A phenylalanine on a helix stands out at this site, its ring lying against a hydrophobic strand of the binder. The target is a glutamine amidotransferase from Actinomycetota, and the binder is a 74-residue minibinder. All structures and binding outcomes here are computational predictions, and none has been measured.

Target sequence: MLLPPQPVDTGIVGSLLDGLHALVITGGYDLDPAGYGQRPHPSTDAPRTDRDAWEFALLRGALQRGLPVLGICRGAQVLNVAFGGTLHQHLPDVLGHGGHRAGNGVFSTLPVRTVAGTRLAALLGETVDAPCYHHQAIDKVGDGLVVSAWDPDGVVEAVELPGDAFVLAVQWHPEQSLHDLRLFTAIVDAARSYAGVAR

Starting binder, our first working design: RVYVVEVNGRRYYIYVEDGIITIRNENGTVLLVLRVPDDDVVVEIVIIDDDDDPDHIGAILIRIRSADDDDDDR

Modelled complex:
Amino acid sequence: MLLPPQPVDTGIVGSLLDGLHALVITGGYDLDPAGYGQRPHPSTDAPRTDRDAWEFALLRGALQRGLPVLGICRGAQVLNVAFGGTLHQHLPDVLGHGGHRAGNGVFSTLPVRTVAGTRLAALLGETVDAPCYHHQAIDKVGDGLVVSAWDPDGVVEAVELPGDAFVLAVQWHPEQSLHDLRLFTAIVDAARSYAGVAR
Amino acid sequence: RVYVVEVNGRRYYIYVEDGIITIRNENGTVLLVLRVPDDDVVVEIVIIDDDDDPDHIGAILIRIRSADDDDDDR
């Protein structure tokens, strides 16, 4: 089923989510900094306010229902901002290097460490070699979220919402590691449990 | 098996092989991967369009159903 970009409509969001069992928010252009109380940095993409509104509406509706949520790259930032967090709009200004976005379409593999006792650590173990391609990252962690992974520079690489519902986001691109499908297996398993469909 | 899905004039290629669903753009870039947990369920995908960025899908909604003999979903 296809839904083109459109102005947010709470009736459509509700009807859509009531028939579905998980939400995945993937990568994309940068979020509008106004959504986390900042003026645009020169390196931040021009805002896509209709897309931002749709993704926040889908996420809010999913959270209200206990729907499984997986965020990827931009999706981690959307989750963080939805909980009142903020972003570093341009990591090179913060870190002094561009190691998280090496070049046009080229992923940098970084060693990421998970936080013991988190859902992410249970899924991925202590460490993961993460394909990274991003120039923004989580700054202030949103209220109620916990950091579940860090990189060697102290950049937040994952956040999750503690509790029974599957709500987890990673800043890297797990879809680029075709040998490691554990996160994608996990979101489908969570959707199956939400739907009440036996294994 | 390959399915072609058009979203606002852009084509996405959905590969299904050995219980793995892979979504690629027209350039072959991997946009998402999903693993079907076993043969007794069907995973349905709803794509929320991102027509401004061909390298991203935006959002995906997942529906799970029990597999049965009357299942004609593609």

## E6M and D52W

Binder E6 grazes target L2, while loop residue D52 forms a salt bridge with target R48 and a backbone hydrogen bond to Y29. What happens when E6M and D52W remove both charges?

Result: The variant ranks about the same and is set aside. M6 makes no lasting contact, and W52 rests against target R48 and R51, perhaps offsetting the lost polar bonds.

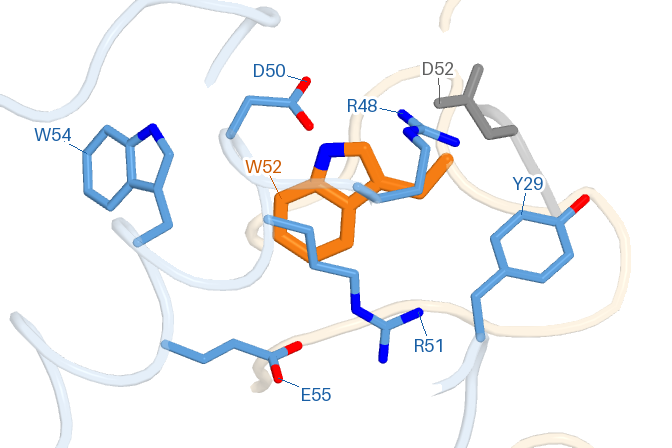
D52W near target Y29, R48 and R51, with the old side chain gray, the new one orange and target residues blue. Here and below, any dashes link polar atoms that lie close in one sampled model; a bond that most other predictions lack is treated as absent in the text.

## L32M and I60L

Binder L32, on strand 4, touches the target's phenylalanine, F184. I60, on strand 6, pairs its backbone with target V24. Can substitutions as mild as L32M and I60L matter?

Result: The variant ranks better and becomes the working design. M32 reaches target V24 and I72 as well as F184, and L60 adds packing against V24. Together they probably fill this hydrophobic patch more fully.

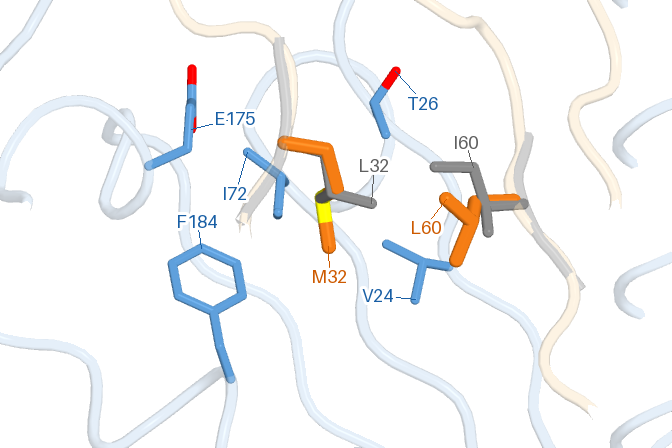
L32M and I60L beside target V24, I72 and F184.

## D49P

Binder D49, at the end of strand 5, brushes target L3, P4 and P5. How does D49P fare?

Result: It is predicted to be advantageous and is kept. Proline's contacts are just as faint, so the benefit may come from a stiffer backbone or from removing a charge beside nonpolar residues.

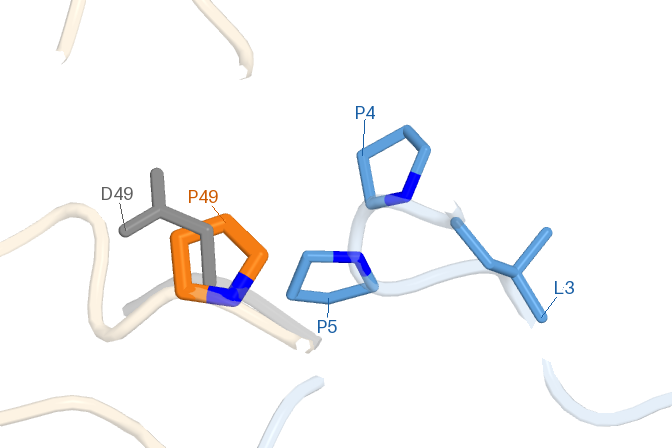
D49P beside target L3, P4 and P5.

## T22I and I64V

Binder T22, on strand 3, has no regular partner, while I64, on strand 6, hydrogen-bonds to target H21 and touches A191, R192 and V197. What do T22I and I64V bring?

Result: The calculation favors the pair, and both carry forward. I22 meets target L178, plausibly extending the hydrophobic interface, and V64 trades packing against V197 for H21. Neither can be credited alone.

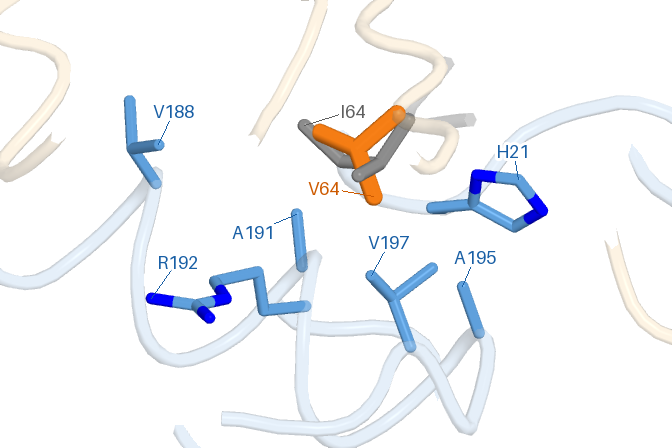
I64V among target H21, A191, R192 and V197.

## V43W

Binder V43, on strand 5, only just reaches target V188. What does the bulk of V43W do here?

Result: The variant ranks far worse and is dropped. W43 lies against target V188 and R192, but binder R35 loses its packing and binder D38 its salt bridge to R192. The ring seems to displace its neighbors.

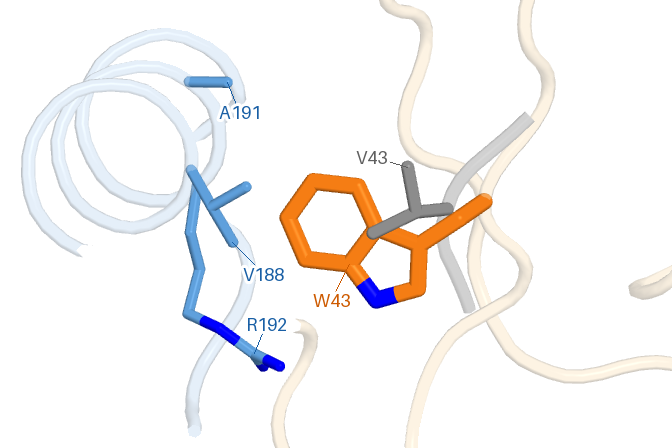
V43W beside target V188, A191 and R192.

## V46E, R63T and S66P

Binder V46, on strand 5, now lacks a steady contact. On strand 6, R63 touches target H21 and S66 skims target V197. Where do V46E, R63T and S66P leave us?

Result: With a better predicted binder, our new working design. E46 contacts target M1, T63 touches L20 and H21, and P66 settles against V197. Any of this added packing could contribute.

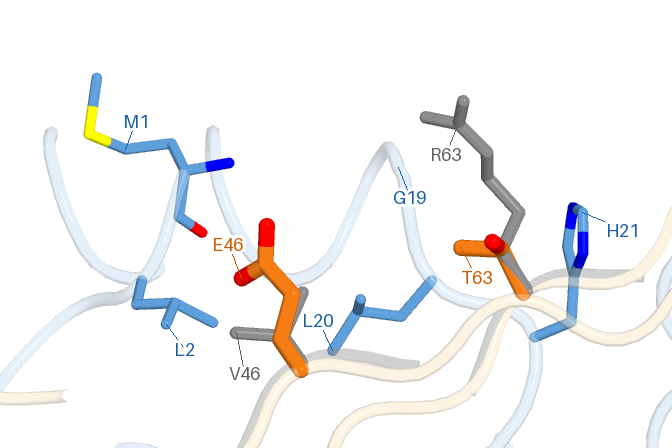
R63T and V46E near target M1, L20 and H21.

## I20V and T63R

Binder I20, on strand 3, contacts target L181, and T63 contacts target L20 and H21. What if I20V trims one while T63R restores the other's arginine?

Result: Both are predicted to be tolerated together, without gain, and neither is kept. V20 still reaches L181, while R63 touches target G19 and L20 and hydrogen-bonds to the G19 backbone. Threonine therefore seems dispensable.

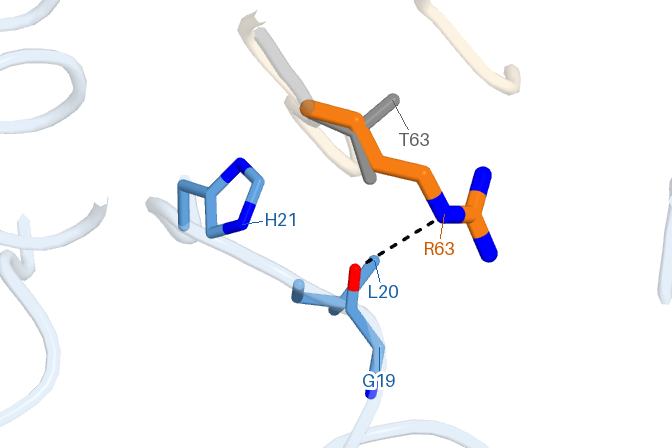
T63R beside target G19, L20 and H21.

## M32R and G58T

Binder M32 nestles among target V24, I72 and F184, and G58, on strand 6, pairs its backbone with target T26. What follows from M32R and G58T?

Result: The pair is strongly disfavored and discarded. No reliable complex is predicted, so there are no contacts to read. Burying a charge is a plausible cause, though branched threonine might also crowd the strand.

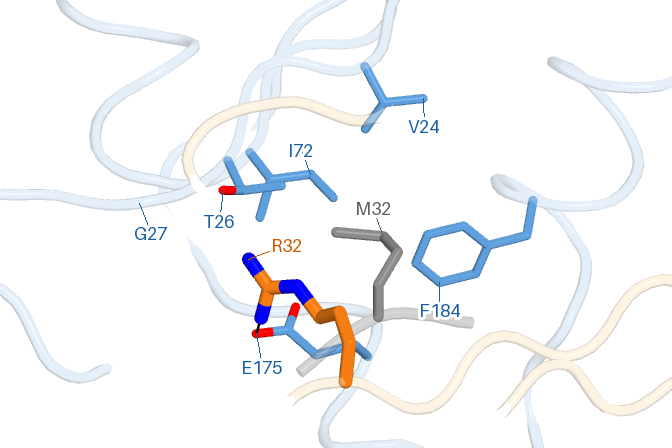
M32R with target V24, I72 and F184.

## E6S, R35N and P49R

Binder R35, on strand 4, lies along target L181 and T185. E6 grazes target L2, and P49 has no stable partner. How do E6S, R35N and P49R rank?

Result: Lower, so the working design stands. N35 adds contact with target F184 and a hydrogen bond to T185, while S6 and R49 find no steady partner. Binder D50 and I57 lose hydrogen bonds to the target backbone, which may outweigh those gains.

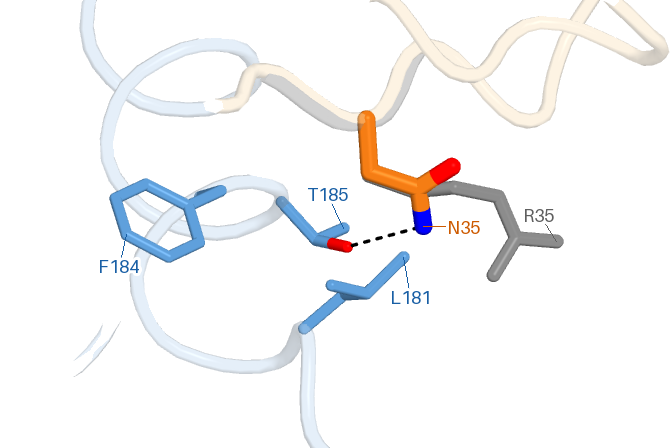
R35N beside target L181, F184 and T185.

## R35T, I57H and P66L

Binder R35 touches target L181 and T185, loop residue I57 pairs its backbone with target G27, and P66 meets target V197. What would you expect of R35T, I57H and P66L?

Result: This is a far poorer predicted binder and is dropped. Its placement on the target is uncertain, so contacts cannot identify the cause.

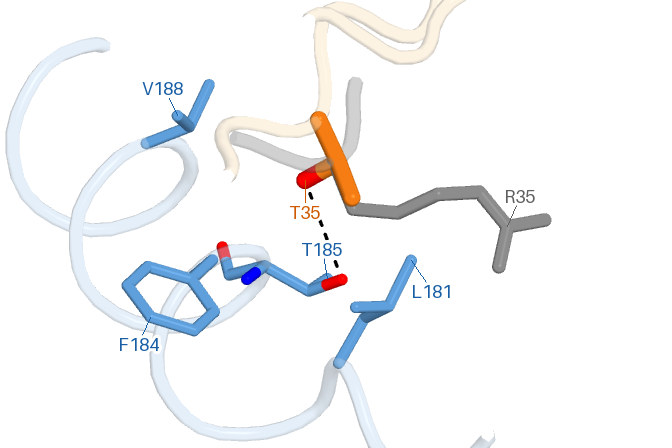
R35T with target L181, F184, T185 and V188.

## E46D, I48Y and D50S

Binder E46 touches target M1, and I48 brushes target L3, W54 and L58. Loop residue D50 forms a salt bridge with target R51 and hydrogen-bonds to the G28 backbone. Do E46D, I48Y and D50S help or hurt?

Result: The variant ranks worse and is not kept. Y48 packs against target W54 and hydrogen-bonds to it, but D46 loses M1, and S50 offers R51 only a hydrogen bond. The missing charge pair may be the cost.

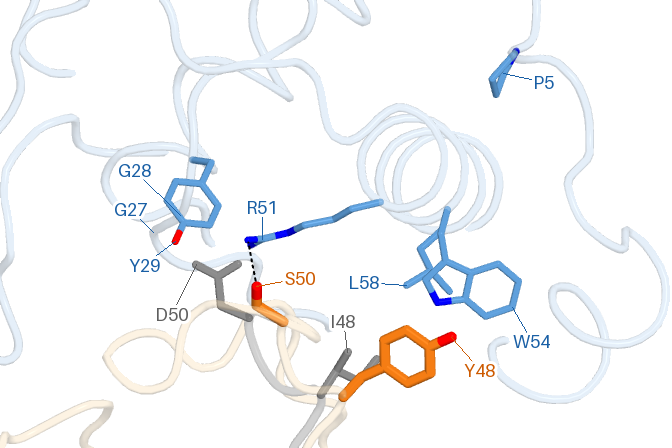
I48Y and D50S near target G28, R51 and W54.

## I57L

Binder I57 holds target G27 through a backbone hydrogen bond. Does moving the side chain's branch, with I57L, matter?

Result: The ranking is essentially unchanged, and isoleucine stays. L57 makes the same backbone bond, which probably explains the tie.

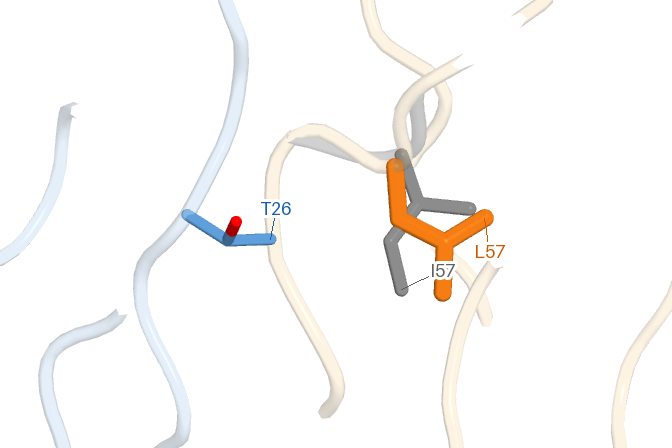
I57L beside target T26.

## V7I

Binder V7, on strand 1, leans on target L2. What does the extra carbon of V7I do?

Result: It is predicted to be tolerated but brings no advantage, so valine remains. I7 touches the same leucine and gains no new partner.

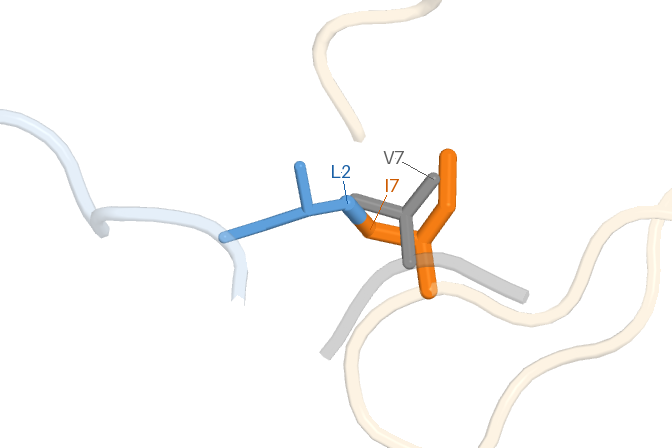
V7I beside target L2.

## D50N and D52P

In the binder's acidic loop, D50 bonds to target R51 and G28, and D52 pairs with target R48. How does the site respond to D50N and D52P?

Result: The pair is predicted to be severely damaging and is rejected. N50 touches R51 and makes a backbone hydrogen bond to R48, while P52 hardly reaches R48. Both salt bridges vanish. Since losing D52 was tolerated earlier, suspicion falls on losing D50, losing both charges, or proline reshaping the loop.

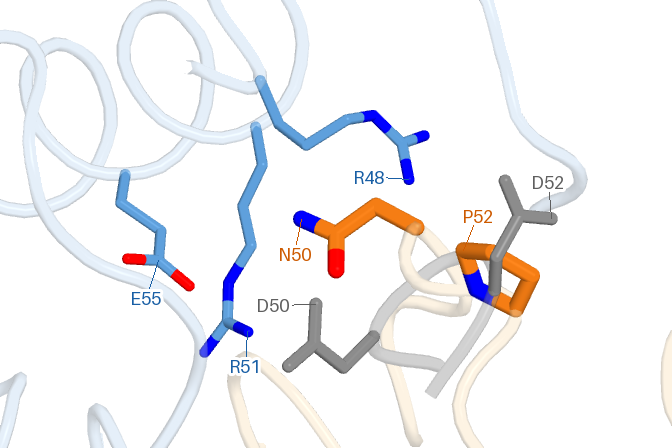
D50N and D52P near target R48 and R51, with the old binder laid onto the new pose.

## G58S

Binder G58 pairs with target T26, backbone to backbone. What happens when G58S gives it a side chain?

Result: The variant ranks level with the working design, which keeps glycine. S58 preserves the pairing and adds a hydrogen bond to target E55, perhaps merely replacing bonds to water.

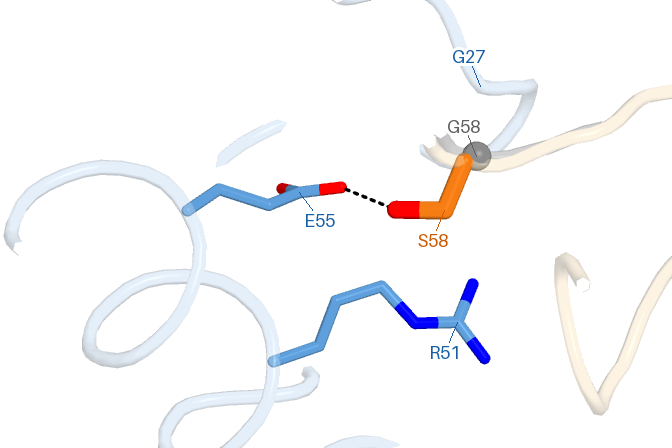
G58S near target G27, R51 and E55.

## V7L, V36L and L61V

Binder V7 touches target L2, V36 on strand 4 skims target V188, and L61 on strand 6 sits against target L16 and L20. What comes of V7L, V36L and L61V?

Result: The variant ranks far lower and is discarded. L7 retains L2, L36 has no steady contact, and V61 loses L16. Binder D40 also loses its salt bridge to target R192. Shortening position 61 may leave a gap, though that effect is not isolated.

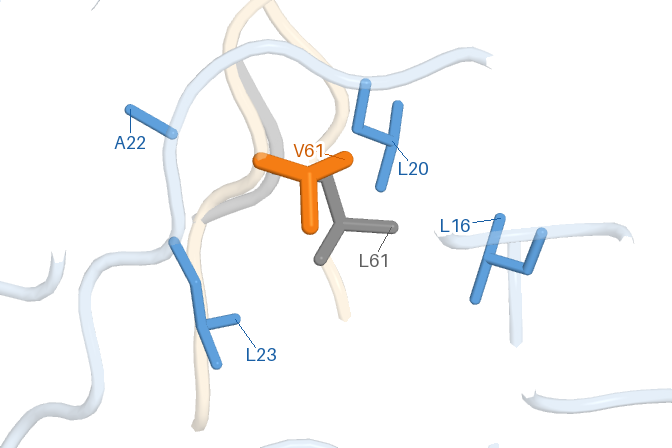
L61V beside target L16, L20 and L23.

## V41I, I57L and R74N

Binder V41, on strand 5, contacts target R192, I57 bonds to target G27, and terminal R74 has no steady partner. How do V41I, I57L and R74N fare together?

Result: They rank higher and are adopted. Their own partners are unchanged and do not explain the gain. Binder D38 acquires a salt bridge to target R199, which may help, although it also approaches the like-charged D189.

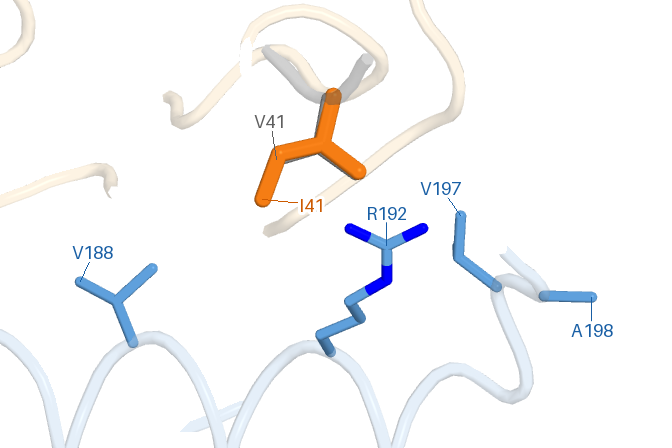
V41I near target V188, R192 and V197.

## What the target wants

That variant is the best overall, ranking far better than the start, with a confidently predicted interface.

Final binder: RVYVVEVNGRRYYIYVEDGIIIIRNENGTVLMVLRVPDDDIVVEIEIIPDDDDPDHLGALLITVRPADDDDDDN

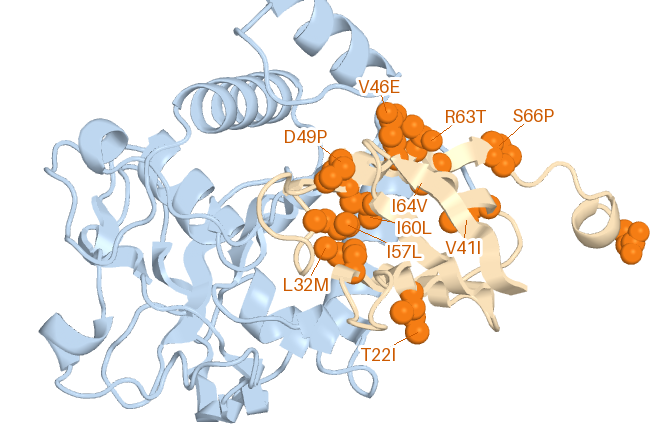
The final complex, with the target pale blue, the binder pale orange and side chains that differ from the start as orange spheres.

The predictions favor a binder whose residues 57 to 62 pair their backbone with target H21 to G27, supported by hydrophobic side chains. Binder M32 and L60 together suit the patch formed by target V24, I72 and F184, and L61 is long enough to reach target L16. Binder I22 against target L178, V64 against A191 and P66 against V197 all arrive in favored combinations, while proline at 49 is favored on its own.

The predictions also favor acidic residues facing the target's arginines: binder D38 and D40 near R192, and D50 near R51. The charge at binder position 52 appears more negotiable.

They disfavor tryptophan at binder position 43, and combinations that put a charge at 32, shorten 61, neutralize 50 or replace R35. A new contact is no guarantee of better predicted binding, especially when existing salt bridges or backbone bonds are lost along the way.